# Side-chain replacements in an antibody Fv against endoribonuclease L-PSP

The target was endoribonuclease L-PSP from Actinomycetota: MRDRAQHIAGRAMTDIVRSAPEIGYLSPQSFAELGISQTVTAGGTVYVSGIAPLTPEFDVVGPDLAEQLRFVLDVLDRSLVAAGTDRTRLVAWTIYARDLTALSGCLPMLRDWVGEHRPASTWIGAAGFIHPAQLIELTATAVI

The starting Fv, numbered sequentially along each chain, was: VH: QVQLQQWGAGLLKPSETLSLTCGVYGEVFILVYWSWVRQPPGKRLEWIGEIDQEGSTNYHPSLKSRVTISLDMSKNQFSLNLTSVTAADTAVYFCARRLLPIGGGLHPWGQGTLVTVSS VL: DIQMTQSPSFVSASVGDRVTITCRASQGIDSYLAWYQQKPGKAPKLVIYAADKLKSGVPSRFSGSGSGTEFTLTISSLQPEDFATYYCQHNYDSISFGQGTKLEIK

All structures and binding effects described here came from computation rather than measurement.

## Heavy p.Phe29Pro

Proline replaced heavy Phe29, a CDR-H1 residue that lay against target Phe58, Ile130 and His131. Carrying p.Phe29Pro, the modelled complex appeared more stable than the starting one, and this design became the running best.

Pro29 touched only target His131. Heavy Leu31 reached target Leu34 and light Lys55 formed a salt bridge with target Glu57, while some contacts disappeared, including heavy Ile102 with target Phe58 and light Tyr49's hydrogen bond to Glu57. Proline restricts the backbone, so a better-set loop may have outweighed the lost aromatic surface.

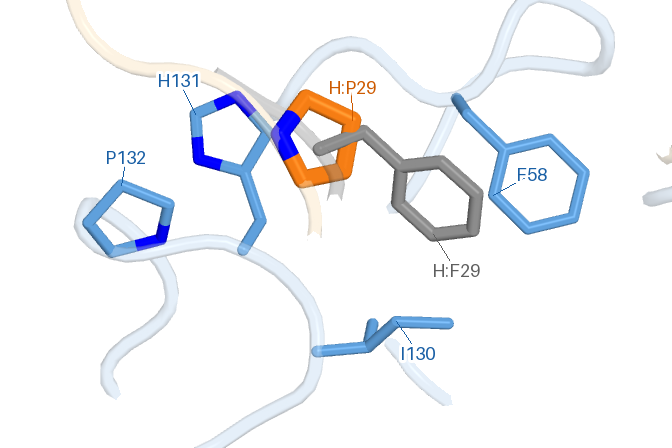
Heavy p.Phe29Pro, with the old side chain in gray, the new one in orange, and target Phe58, Ile130, His131 and Pro132 in blue. Only one of the repeated predictions is pictured each time, with dashes for its possible hydrogen bonds; only those that persist from model to model count as bonds in the text.

## Heavy p.Leu99Tyr

Heavy Leu99 in CDR-H3, which only grazed target Glu57, became tyrosine. The replacement was predicted to leave the Fv binding much less tightly. No reliable bound arrangement emerged, so crowding by the larger ring was only a possible explanation.

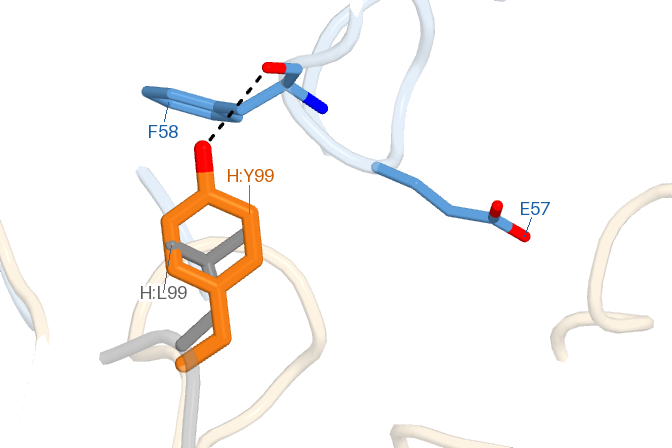
Heavy p.Leu99Tyr with target Glu57 and Phe58.

## Heavy p.Leu99Met and light p.Tyr49Ile

Heavy Leu99, at the edge of target Glu57, became methionine, while light Tyr49, a framework residue resting on that glutamate, became isoleucine. Carrying both, the Fv was expected to be a far weaker binder than the running best. Its placement was uncertain, and the cost could have come from either a disturbed CDR-H3 or the missing tyrosine ring.

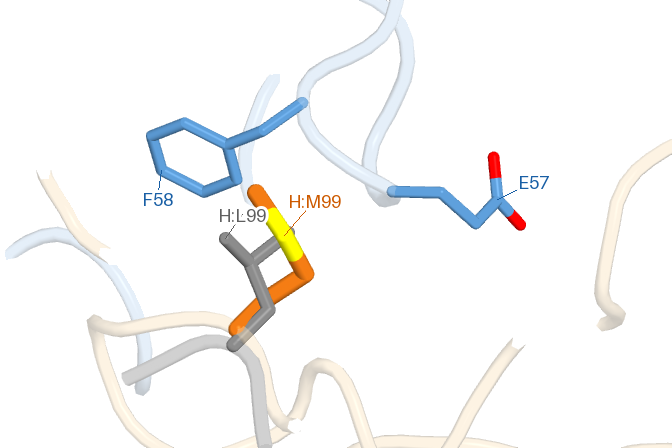
Heavy p.Leu99Met with target Glu57 and Phe58.

## Heavy p.Glu54Ser and p.Pro101Ile

Serine replaced heavy Glu54 in CDR-H2, which had no steady target contact. Isoleucine replaced heavy Pro101 in CDR-H3, which touched target Ser30 and Phe58 and hydrogen-bonded to Ser30 through its backbone. With this pair, the computed complex appeared about as stable as the running best, and neither replacement was kept.

Ser54 stayed out of contact. Ile101 added target Leu34 and retained part of the hydrogen bonding to Ser30, while heavy Leu31 lost Leu34 and heavy Pro29 gained Phe58. These gains and losses may have cancelled.

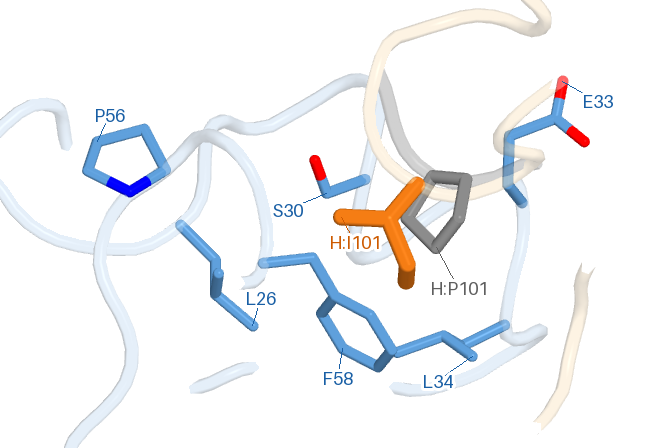
Heavy p.Pro101Ile with target residues including Ser30, Leu34 and Phe58.

## Heavy p.Pro29Phe and light p.Ser31Asp

Heavy Pro29, against target His131, reverted to phenylalanine, and light Ser31 in CDR-L1, against target Gln29, became aspartate. Together they were predicted to leave the Fv binding less tightly. The new contacts could not be trusted. The result fitted the earlier preference for proline, although the added negative charge might also have mattered.

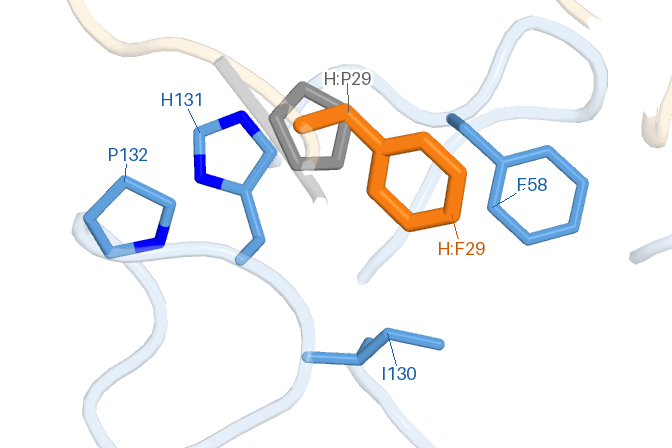
Heavy p.Pro29Phe with target Phe58, Ile130, His131 and Pro132.

## Heavy p.Glu27Gln and p.Leu31Gln

Glutamine replaced two CDR-H1 residues: heavy Glu27, which touched target Pro132, and heavy Leu31, which nestled against target Leu34 and Ile130. Carrying these, the Fv was computed to be a much weaker binder than the running best. No dependable structure resulted. A polar amide would plausibly suit Leu31's hydrophobic partners poorly, but neither replacement was tested alone.

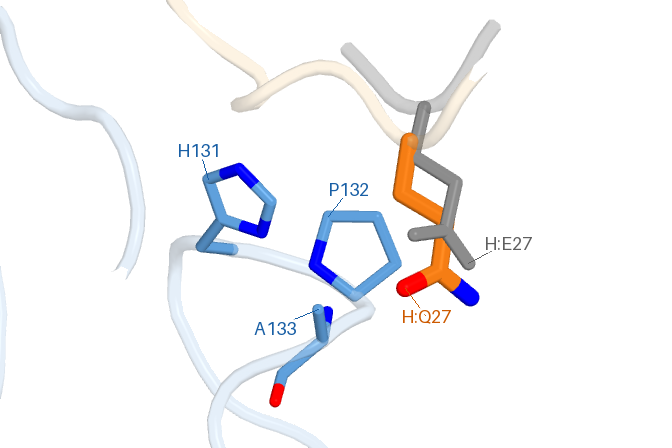
Heavy p.Glu27Gln with target His131, Pro132 and Ala133.

## Heavy p.Leu100Trp and p.Pro101Ala

In CDR-H3, heavy Leu100, lying on target Glu33, became tryptophan, and heavy Pro101, on target Ser30 and Phe58, became alanine. The modelled complex appeared far less stable than the running best. Its geometry was unresolved, but tryptophan's bulk or the loss of proline's rigidity could have disrupted the loop.

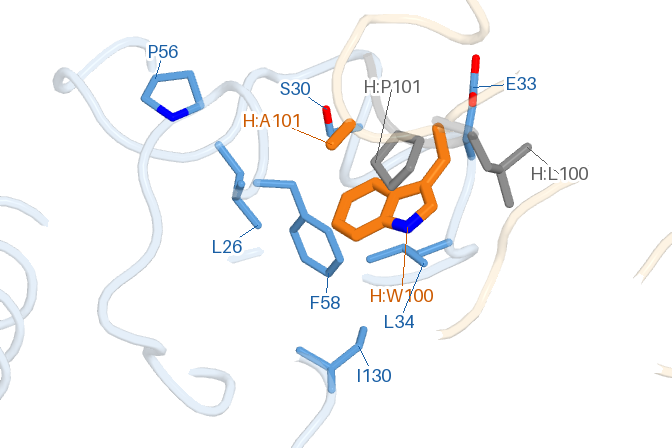
Heavy p.Leu100Trp and p.Pro101Ala with target residues including Ser30, Glu33 and Phe58.

## Heavy p.Ile30Pro and light p.Tyr49Phe

Proline replaced heavy Ile30, which touched target Ile130 and shared a backbone hydrogen bond with it. Phenylalanine replaced light Tyr49 beside target Glu57. The pair was expected to leave the Fv binding far less tightly.

The Fv could not be placed with confidence. Proline lacks a backbone amide hydrogen and might have broken the pairing with Ile130, though the lost tyrosine hydroxyl could also have contributed.

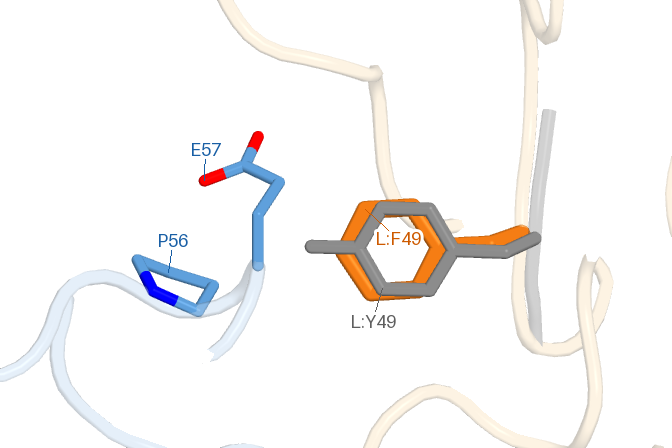
Light p.Tyr49Phe with target Pro56 and Glu57.

## Heavy p.Pro29Ser and light p.Ser56Arg

Heavy Pro29, on target His131, became serine, and light Ser56 in CDR-L2, hydrogen-bonded to target Glu57, became arginine. With both, the Fv was predicted to be a far weaker binder than the running best. No clear binding mode emerged. Serine may have loosened CDR-H1, or arginine, despite its complementary charge, may have been too long to reproduce the bonding to Glu57.

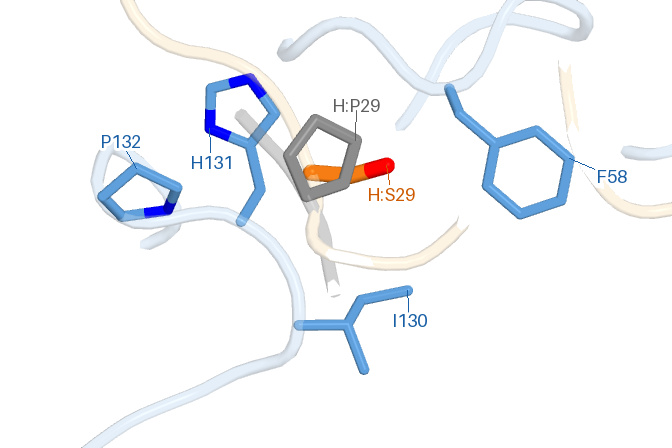
Heavy p.Pro29Ser with target Phe58, Ile130, His131 and Pro132.

## Heavy p.Glu27Pro

Heavy Glu27, resting on target Pro132, became proline. Carrying p.Glu27Pro, the computed complex appeared roughly as stable as the running best, which stayed unchanged. Pro27 touched target His131 instead, suggesting that this position did not require a negative charge.

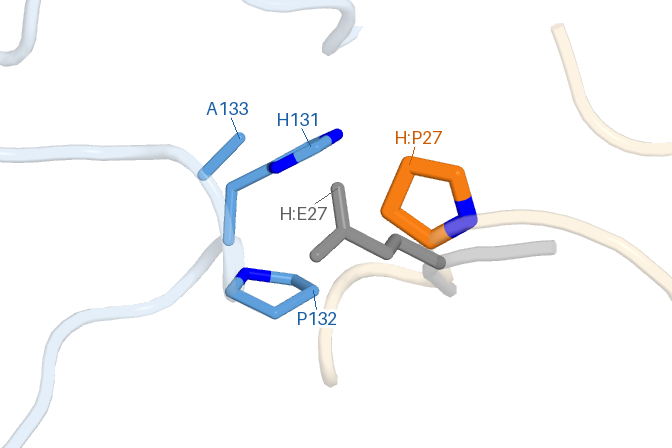
Heavy p.Glu27Pro with target His131, Pro132 and Ala133.

## Heavy p.Ile30Leu and p.Gly103Arg

Heavy Ile30, paired with target Ile130, became leucine, and heavy Gly103 in CDR-H3, scarcely reaching target Glu33, became arginine. These replacements were predicted to leave the Fv binding more tightly, and both joined heavy Pro29 in the running best.

Leu30 preserved the packing and backbone hydrogen bond with Ile130, while Arg103 formed a salt bridge with Glu33. Heavy Pro101 took over target Leu34 from heavy Leu31, heavy Ile102 regained target Phe58, and light Tyr32 lost its packing against target Gln29 and Glu33. The new charge pair was a plausible contributor, but its effect was not separated from leucine's.

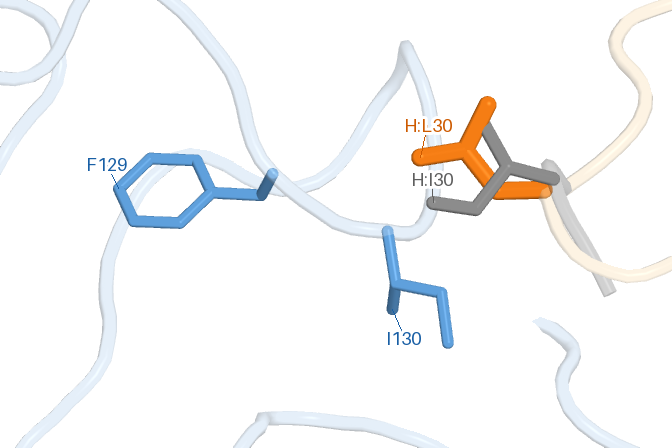
Heavy p.Ile30Leu with target Phe129 and Ile130.

## Heavy p.Leu99Phe

Heavy Leu99, now brushing target Glu57 and Phe58, became phenylalanine. Carrying p.Leu99Phe, the Fv was expected to be a much weaker binder than the running best.

Phe99 settled against both residues, while heavy Ile102 lost Phe58. That exchange alone did not explain so large a drop. Since designs with tyrosine or methionine here also fared badly, leucine's particular shape may have supported the loop.

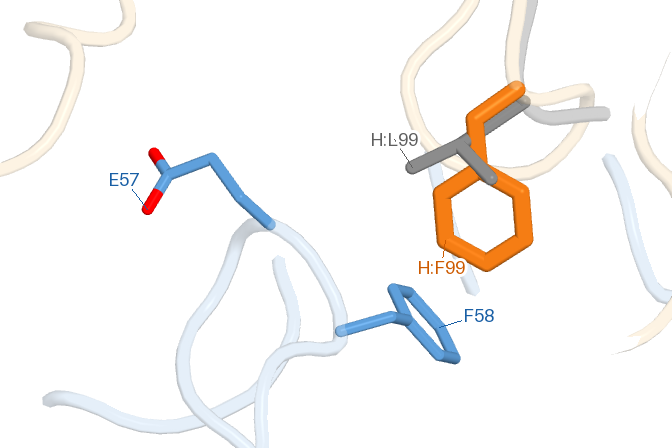
Heavy p.Leu99Phe with target Glu57 and Phe58.

## Heavy p.Glu27Arg and light p.Lys53Gly

Arginine replaced heavy Glu27 beside target Pro132, and glycine replaced light Lys53, a CDR-L2 residue salt-bridged to target Glu22. With both, the modelled complex appeared far less stable than the running best. Its contacts were too uncertain to read. Glycine could not have kept the salt bridge, but the charge reversal in CDR-H1 might also have hurt.

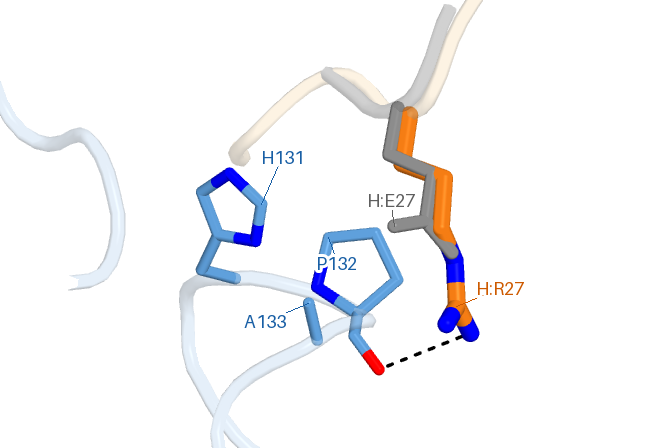
Heavy p.Glu27Arg with target His131, Pro132 and Ala133.

## Heavy p.Leu100Lys and light p.Tyr32His

Heavy Leu100, lying against target Glu33, became lysine, and light Tyr32 in CDR-L1, by now only skimming Glu33, became histidine. The pair was predicted to leave the Fv binding far more tightly, and this design became the running best.

His32 hydrogen-bonded to Glu33, whereas Lys100 hardly touched it. Heavy Arg103 gained contact with target Gln29 as light Ala50 lost it. A hydrogen bond and extra positive charge nearby may both have suited the glutamate, though their shares remained unknown.

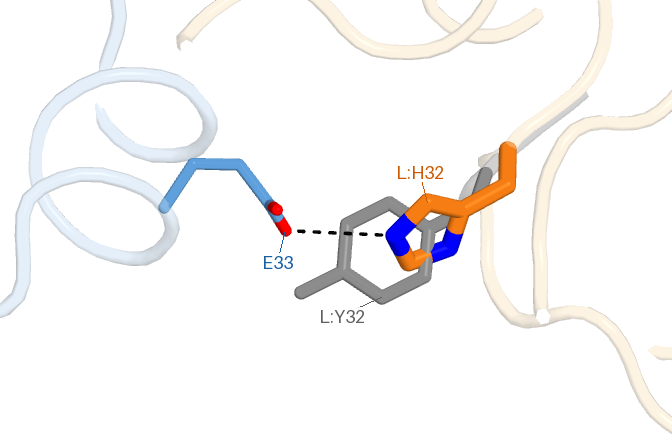
Light p.Tyr32His with target Glu33.

## The resulting design and what the target favored

The best design combined heavy p.Phe29Pro, p.Ile30Leu, p.Leu100Lys and p.Gly103Arg with light p.Tyr32His: VH: QVQLQQWGAGLLKPSETLSLTCGVYGEVPLLVYWSWVRQPPGKRLEWIGEIDQEGSTNYHPSLKSRVTISLDMSKNQFSLNLTSVTAADTAVYFCARRLKPIRGGLHPWGQGTLVTVSS VL: DIQMTQSPSFVSASVGDRVTITCRASQGIDSHLAWYQQKPGKAPKLVIYAADKLKSGVPSRFSGSGSGTEFTLTISSLQPEDFATYYCQHNYDSISFGQGTKLEIK

It was predicted to bind far better than the start, with moderate confidence in the modelled interface.

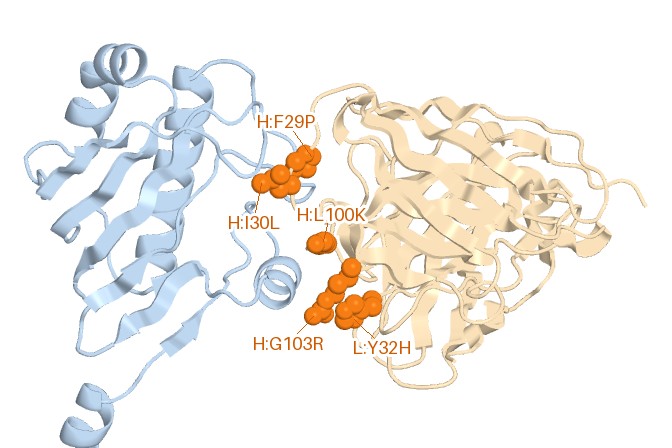
The final complex, with the target in pale blue, the Fv in pale orange and the replaced side chains as orange spheres.

The predictions favored hydrophobic contact with target Leu34, Phe58 and Ile130, supplied by heavy Leu30, Leu31, Pro101 and Ile102, along with proline at heavy position 29. Backbone hydrogen bonds tied heavy Leu30 to target Ile130 and heavy Pro101 to target Ser30.

Around the target's glutamates, they favored positive or hydrogen-bonding side chains: heavy Arg103 and light His32 at Glu33, with heavy Lys100 nearby; light Lys55 and Ser56 at Glu57, beside the ring of light Tyr49; and light Lys53 at Glu22.

They argued most directly against aromatic rings at heavy position 99. Evidence from paired replacements also cautioned against proline at heavy 30, glutamine at heavy 31, tryptophan at heavy 100 with alanine at 101, and replacing light Tyr49, Lys53 or Ser56.